# Designing a minibinder against a Caenorhabditis NR LBD domain-containing protein

Target sequence: MFAIPAPPVRKQLKPVISKEEYVGMKRKLRSFNNFKRHPRASRPELKVFLMAVELLYSTTDKFRQMPATQNNMDHIRGLIAKSNEFEDILIRVVLRGEKLDDVLKKNYPK

Starting binder: MKKKKKKKKKKLKELIRFFRKREKIVSRIYSKIKKQIEGMGEETKEKLDNLLEIIYRLIIDFFDSVIEFLR

The two are predicted to dock like this:
């Protein structure tokens, strides 16, 4: 029973994302929209990373409307973790001018 | 157990429609990205292809899980 009206003795499940996380994600979406205007952000090889980050941030409002089941929380945490990983790659390549091949070899050695 | 518990919220119906629409968008984006990375170097394409598959599965599995729970 996923969403049993829980007895009080059981700790309430946290919201799918906390209010602090929601505010942070909205701030990041605003920064991400500006980030996409950088000339190096339009490269096709970066679309993998842009897709994840953009989809995560653009659906944040809906995350707050979802039932806070353990399965939903696990999925969203996985998406957040992967989006943070991809955002780091984007920052290195776009803002710091690192080569994508070098960043990928460092982050994903065989 | 009868499945009446998993589906009686009107906001949840709107949420199902939202995620079904997003699945279509994600599938279209996935196809475009796969085509766009075909022209890249072999090692880079392999890594990007793997990462694309990982994030695509995370998104689709998440949407499917939410839709199934809400249905």

All structures and binding outcomes here are computed predictions, not measurements.

## Trial 1: E43D/L51F

Both replacements are in helix 2 of the starting binder, our first working design. E43 grazes target K105, while L51 sits against target F49, F86 and Y108. E43D/L51F is predicted to reduce affinity, and the variant has no reliable pose. Phenylalanine may crowd that aromatic cluster, though E43D could contribute.

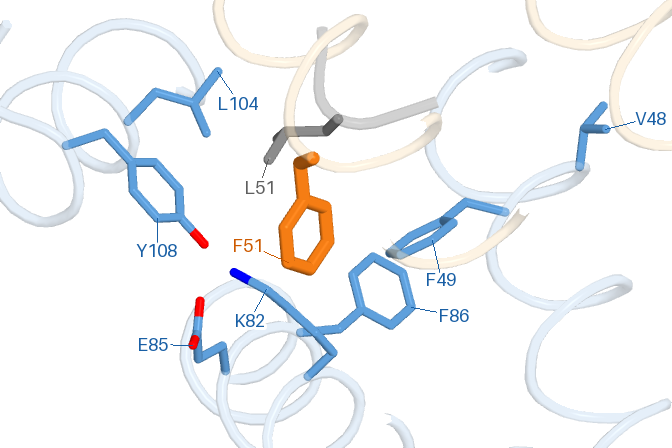
L51F near target F49, F86 and Y108, with the old side chain gray, the new one orange and target residues blue. Here and below, any dashes link polar atoms that lie close in one sampled model; the discussion ignores those that don't recur across predictions.

## Trial 2: K5L/I29Y/I33E/D61H

In helix 1, K5 has no lasting contact, I29 meets target M51, and I33 meets target K47, V48 and M51. D61, in helix 2, skims target H75. Following these replacements, the binder is expected to bind less tightly than the working design. Its placement becomes uncertain. A charge on I33's largely greasy patch is one suspect among four.

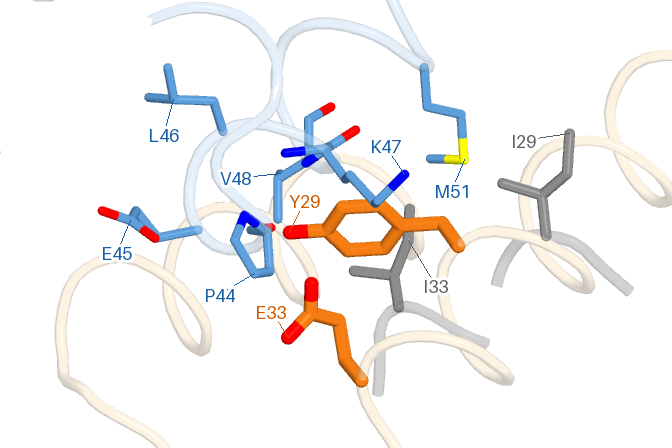
I33E and I29Y laid onto the earlier pose, near target K47, V48 and M51.

## Trial 3: D61E/S65T

Binder D61 lies at the edge of target H75, and S65 hydrogen-bonds to target N71. In the D61E/S65T variant, predicted binding is weaker than in the working design, with no dependable pose. Both changes are conservative, but threonine's branch might disturb the hydrogen bond or the helix.

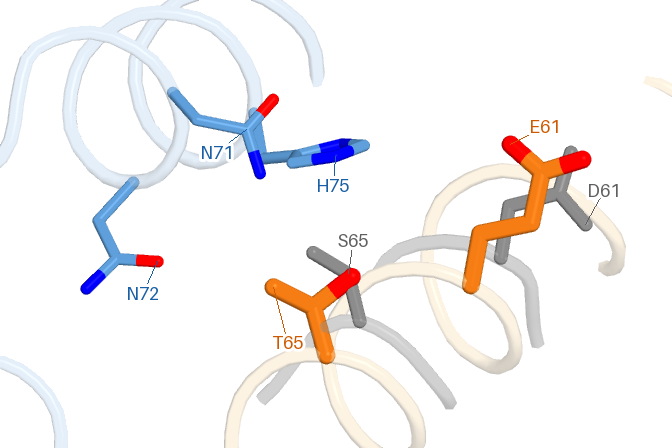
S65T and D61E beside target N71, N72 and H75.

## Trial 4: K5M/R22L

In helix 1, K5 makes no consistent contact and R22 only brushes target T59. The K5M/R22L variant is modelled as a weaker binder than the working design. No clear pose emerges, and such sparse contacts do not explain why.

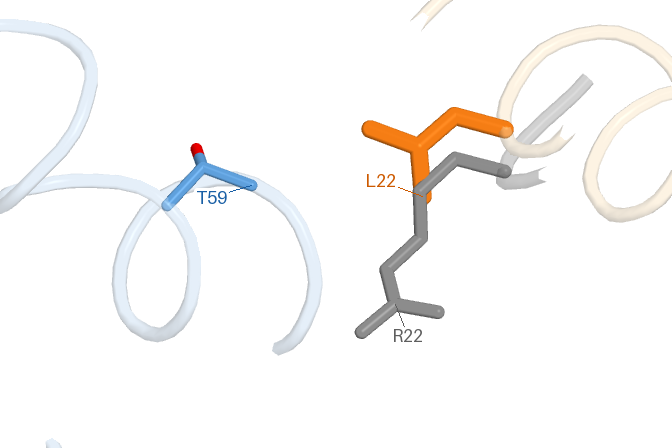
R22L beside target T59.

## Trial 5: L51R/F62K

Binder L51 rests on target F49, F86 and Y108, and F62 nestles among target F63, M66, H75 and I76. With L51R/F62K, the complex is predicted to form less readily. The variant finds no settled position, probably because burying charges in two hydrophobic sites is costly.

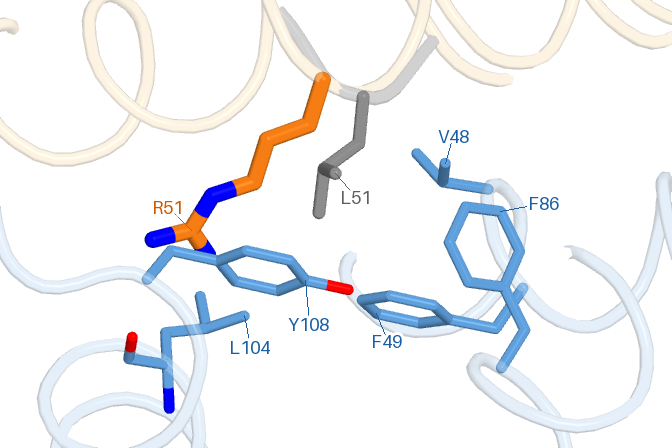
L51R laid onto the earlier pose, among target F49, F86 and Y108.

## Trial 6: L15I/M40A

L15, in helix 1, contacts target K62, Q65 and M66. M40, in the binder's loop, leans on target E45. Compared with the working design, L15I/M40A is predicted to enhance affinity, and both replacements are kept.

I15 retains only target Q65, A40 scarcely reaches target E45, and binder F19 picks up target K62. Since the edited residues touch less, the gain is hard to explain, though the helices may seat more comfortably.

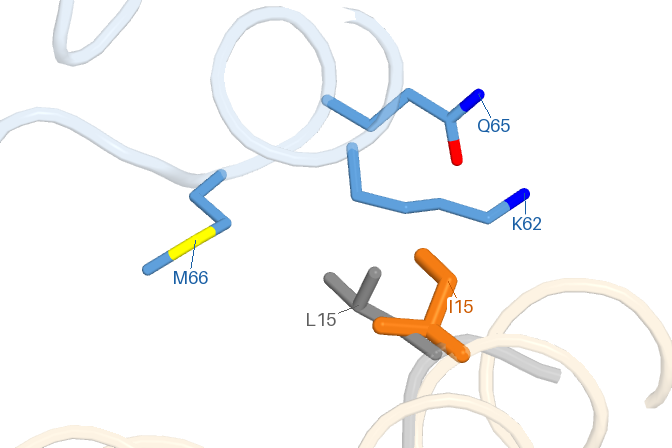
L15I beside target K62, Q65 and M66.

## Trial 7: I55V/F69S

In helix 2, I55 contacts target A52, K82 and F86, and F69 covers target P67 and T69. Following I55V/F69S, the binder is expected to bind more tightly, so this becomes the working design.

V55 trades target K82 for M51. S69 keeps target P67 and adds a hydrogen bond to N72. Binder S65 also bonds to N72 and meets target H75, while binder I59 reaches target L55. Smaller side chains plausibly let the helix settle closer, with serine suiting the asparagine-rich end of the site. Neither replacement can be credited alone.

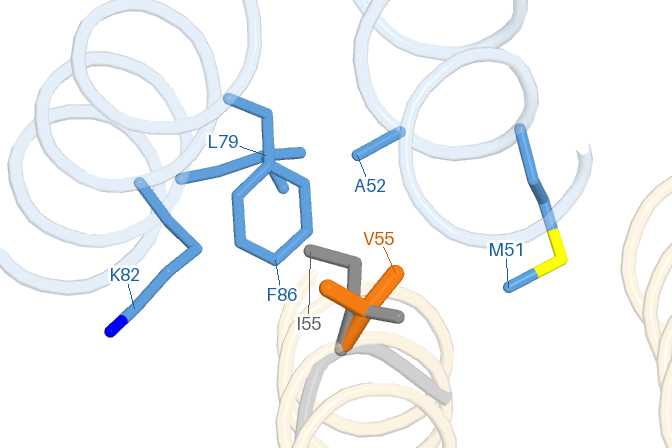
I55V among target M51, A52, K82 and F86.

## Trial 8: G39K/V66L

G39, at the end of helix 1, has no stable contact. V66, in helix 2, touches target M66 and makes a backbone hydrogen bond to target N72. In the G39K/V66L variant, computed binding is much weaker than in the working design.

K39 finds no partner. L66 keeps target M66 but loses the hydrogen bond, while binder I15 and V55 lose target Q65 and M51, respectively. Leucine may push the helix outward, or losing glycine may strain the turn.

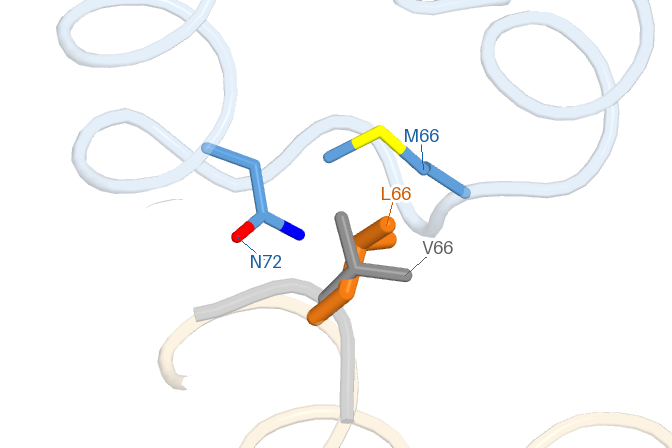
V66L beside target M66 and N72.

## Trial 9: V26I/L51Q

V26, in helix 1, rests against target L55, and binder L51 occupies the target's aromatic cluster. The V26I/L51Q variant is predicted to be a far weaker binder than the working design, and cannot be placed reliably. Glutamine's amide probably lacks partners among the rings, though the extra bulk of I26 may also matter.

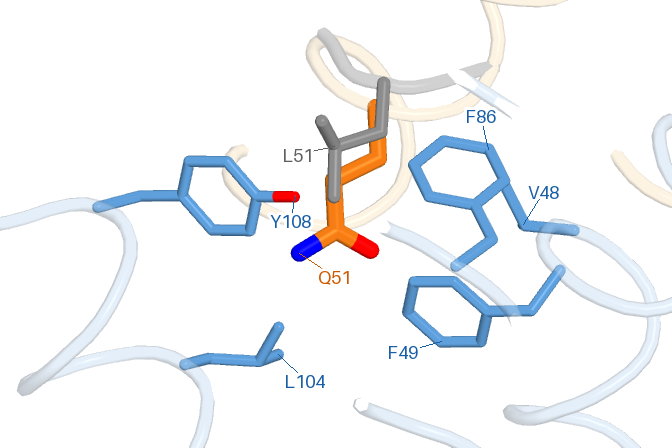
L51Q laid onto the earlier pose, near target F49, F86 and Y108.

## Trial 10: I33Q/S65Y

Binder I33 covers target K47, V48 and M51. S65 hydrogen-bonds to target N71 and N72 and touches H75. With I33Q/S65Y, the complex is expected to form far less readily, and its geometry is uncertain. Glutamine makes a hydrophobic contact polar, while tyrosine likely cannot reproduce serine's short-range bonds.

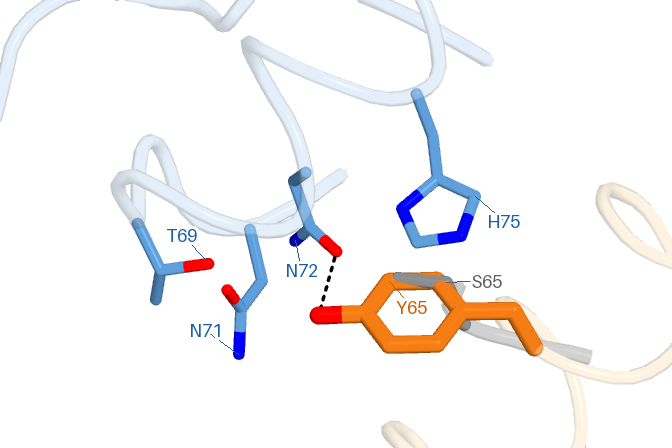
S65Y beside target N71, N72 and H75.

## Trial 11: L48R/L52V/F62Y/L70G

Along helix 2, L48 contacts target E45, V48, F49 and L104, and L52 touches target V48. F62 fills the pocket around target F63 and I76, and L70 meets target P67. Compared with the working design, this set is predicted to reduce affinity sharply. No convincing pose remains. Adding polarity to two greasy sites while trimming two other contacts offers several possible causes.

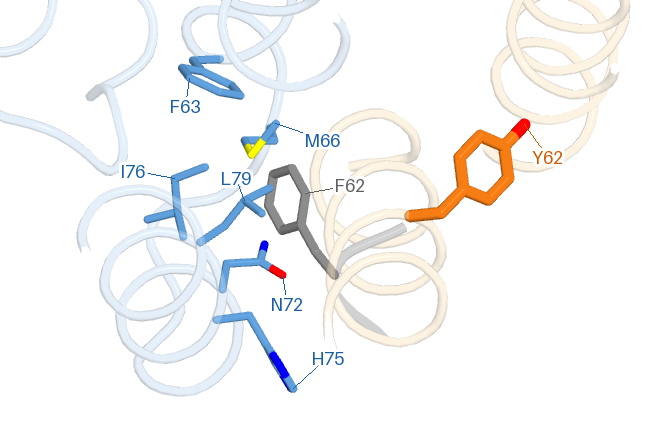
F62Y laid onto the earlier pose, among target F63, M66, H75 and I76.

## Trial 12: Y56L/L70N

In helix 2, Y56 just reaches target M51, and L70 lies against target P67. Following Y56L/L70N, the binder is expected to bind much less tightly than the working design, with no trustworthy pose. Asparagine may cover proline poorly, but these light contacts do not readily explain so large a drop.

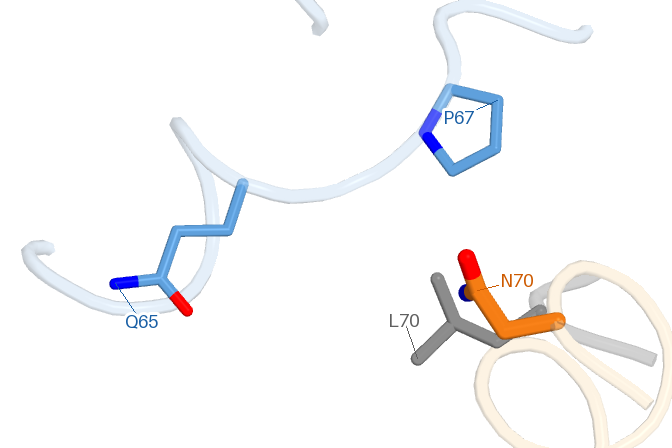
L70N near target Q65 and P67.

## Trial 13: L48R/L52V

Here two of trial 11's replacements appear on their own. Binder L48 and L52 share target V48, and L48 also meets target E45, F49 and L104. In this variant, predicted binding is far weaker than in the working design.

The binder adopts a different pose, with R48 grazing target P67 and V52 against target F63. This pair is thus enough to disrupt the modelled interface, probably because arginine suits the greasy site poorly despite the nearby target E45.

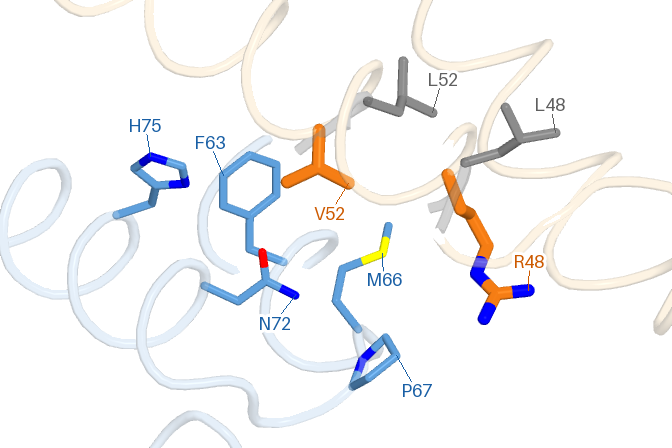
L48R and L52V near target F63 and P67, with the old binder laid onto the new pose.

## Trial 14: L48F/L51A

Binder L48 and L51 sit a helical turn apart, flanking target F49. The L48F/L51A variant is modelled as a much weaker binder than the working design, and its position is unresolved. Both new residues are nonpolar, which suggests that shape matters too: phenylalanine may crowd one spot while alanine leaves a cavity in the other.

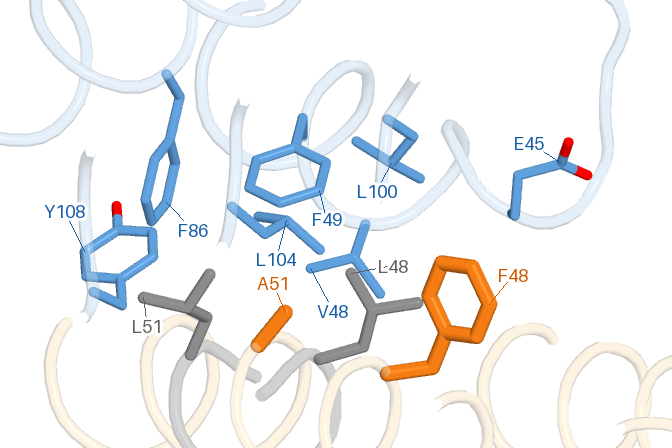
L48F and L51A near target V48, F49, F86 and L104.

## Trial 15: L48H/L70E

Binder L48 lies against target V48, F49 and L104, while L70 touches target P67 at the other end of helix 2. With L48H/L70E, the complex is predicted to form far less readily, and no pose is well defined. Histidine may mimic leucine poorly in both shape and polarity, and glutamate offers proline little.

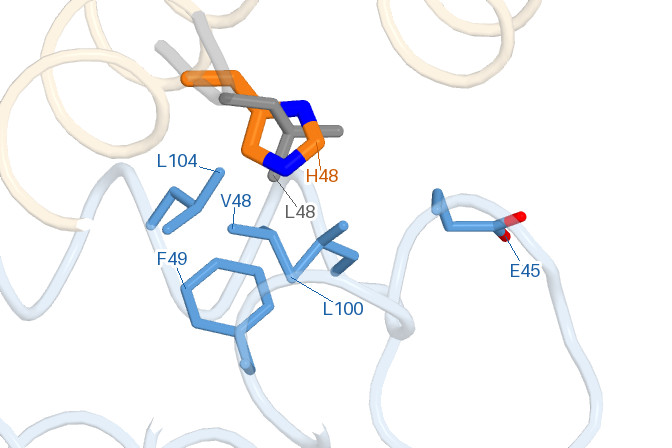
L48H among target E45, V48, F49 and L104.

## Trial 16: F62M/V66S

Binder F62 contacts target F63, M66, H75 and I76. V66 also touches target M66, and its backbone bonds to target N72. F62M/V66S is predicted to roughly preserve affinity, and the working design stays as it is.

Both positions lose target M66 but keep their other partners. Binder L70 picks up target M66, binder I15 gains target K62, and binder F63 gains target L55, while binder V55 loses target M51. Methionine seems an adequate hydrophobic filler, and serine is small enough to leave the backbone bond intact.

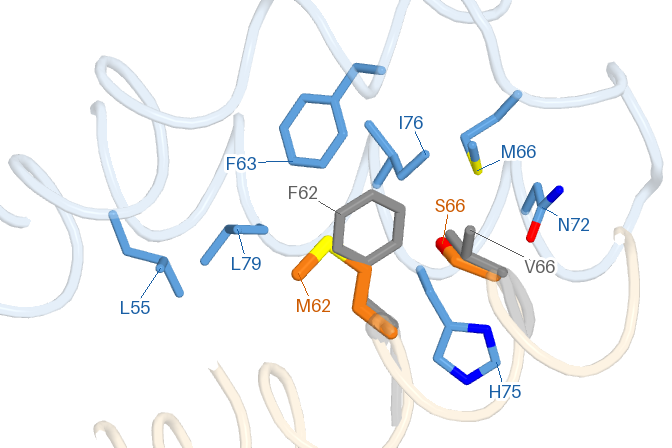
F62M and V66S near target F63, M66, N72, H75 and I76.

## Trial 17: R22Y/G41K/T44L/D61A

In the working design, R22 of helix 1 hydrogen-bonds to target S58 and touches T59, while loop residue G41 has no regular partner. In helix 2, T44 hydrogen-bonds to target D101 and D61 skims target H75. Following these replacements, the binder is expected to bind more tightly, and all four are carried forward.

The pose shifts. Y22 lies against target P5 and K62, K41 forms a salt bridge with target E45, and L44 contacts target L100 and D101. A61 still only skims target H75. Binder I15, F18 and I29 now reach target V9, A6 and F2, respectively, while I15 gives up target Q65, and F18 and F19 give up target K62. The new charge pair and the hold on the target's N-terminal segment plausibly outweigh the lost hydrogen bonds, although no single replacement is isolated.

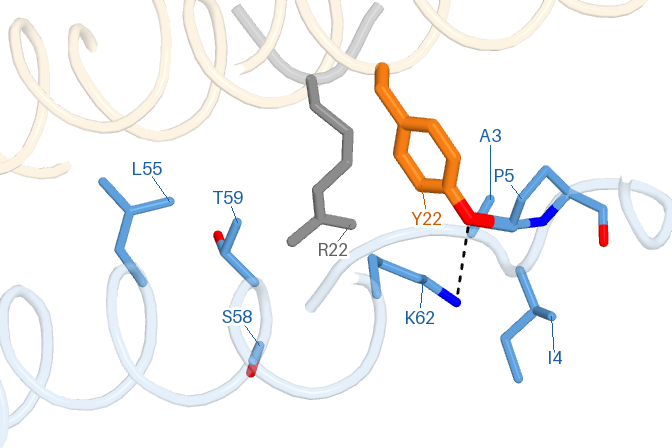
R22Y near target P5, S58, T59 and K62.

## Trial 18: K47L/I54G

In helix 2, K47 lies along target L104 and K105 and hydrogen-bonds to the backbone of target Y108. I54 lightly touches target K82. In the K47L/I54G variant, computed binding is much weaker than in the working design.

L47 contacts target F86 and Y108 without the hydrogen bond, and G54 only grazes target L79. Binder K41 gains target D101, but binder I15, F19 and L44 lose target V9, M66 and L100, respectively. The missing bond and a flexible glycine in mid-helix are both plausible causes.

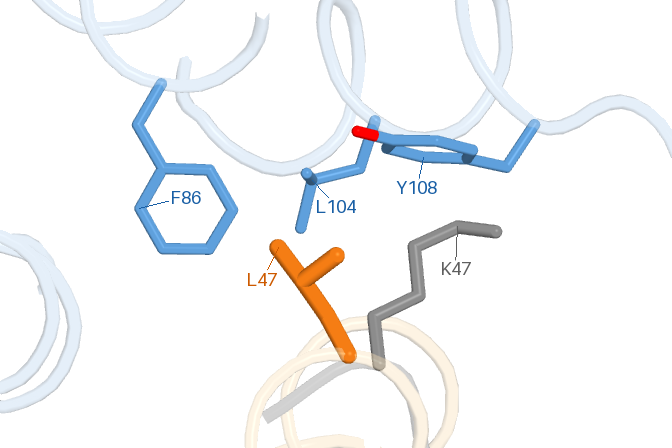
K47L near target F86, L104 and Y108, with the old binder laid onto the new pose.

## Trial 19: E43D/L58Y/V66K/L70I

Along helix 2, E43 sits near the like-charged target D101, and L58 contacts target L79 and K82. V66 meets target M66 and N72, and L70 touches target P67. This variant is predicted to be a far weaker binder than the working design, with no dependable placement. Tyrosine and lysine may overfill their sites, and aspartate keeps the negative charge.

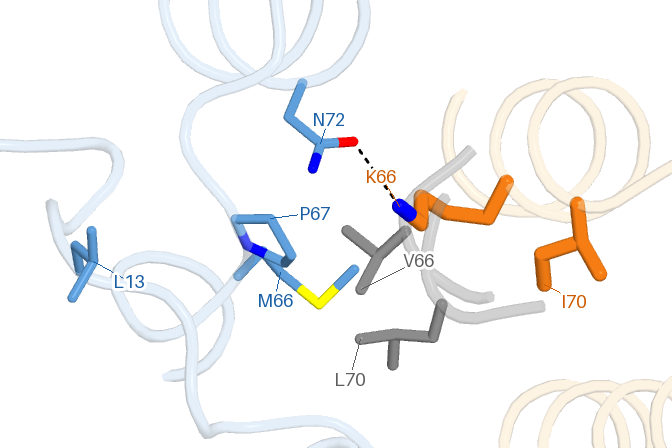
V66K and L70I near target M66, P67 and N72.

## The resulting design

The best design is the one from trial 17, carrying L15I/R22Y/M40A/G41K/T44L/I55V/D61A/F69S. It is predicted to bind far better than the starting binder, with a confidently modelled interface.

Final sequence: MKKKKKKKKKKLKEIIRFFRKYEKIVSRIYSKIKKQIEGAKEELKEKLDNLLEIVYRLIIAFFDSVIESLR

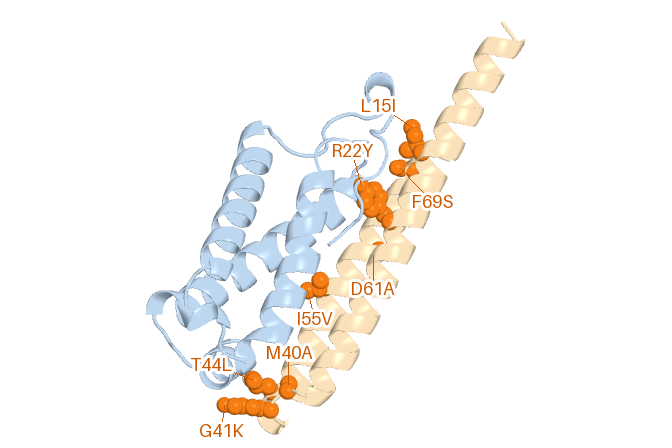
The whole final complex, with the target pale blue, the binder pale orange and side chains that differ from the start as orange spheres.

## What this target wants

The predictions favor a hydrophobic stripe along binder helix 2. Leucines at 48 and 51 flank target F49, V55 meets target L55, L56 and F86, and L58 meets target L79 and K82. Position 62 takes phenylalanine, or possibly methionine, in the pocket around target F63 and I76. On helix 1, V26, I29 and I33 cover target M51 and L55, while I15, F18 and Y22 engage the target's N-terminal segment.

Polar contacts are favored at the ends of the stripe. At one end, binder K41 pairs with target E45 and binder K47 bonds to the backbone of target Y108. At the other, serines at 65 and 69 bond to the target's N71 and N72 patch. Position 66 seems to need a small residue that preserves its backbone bond, with L70 nearby covering target P67.

The predictions disfavor charged or polar residues at binder positions 33, 48, 51 and 62, reshaping the leucines at 48 and 51, and extra bulk at 65 or 66. Because every trial combines replacements, these preferences are inferences, best supported where several variants agree.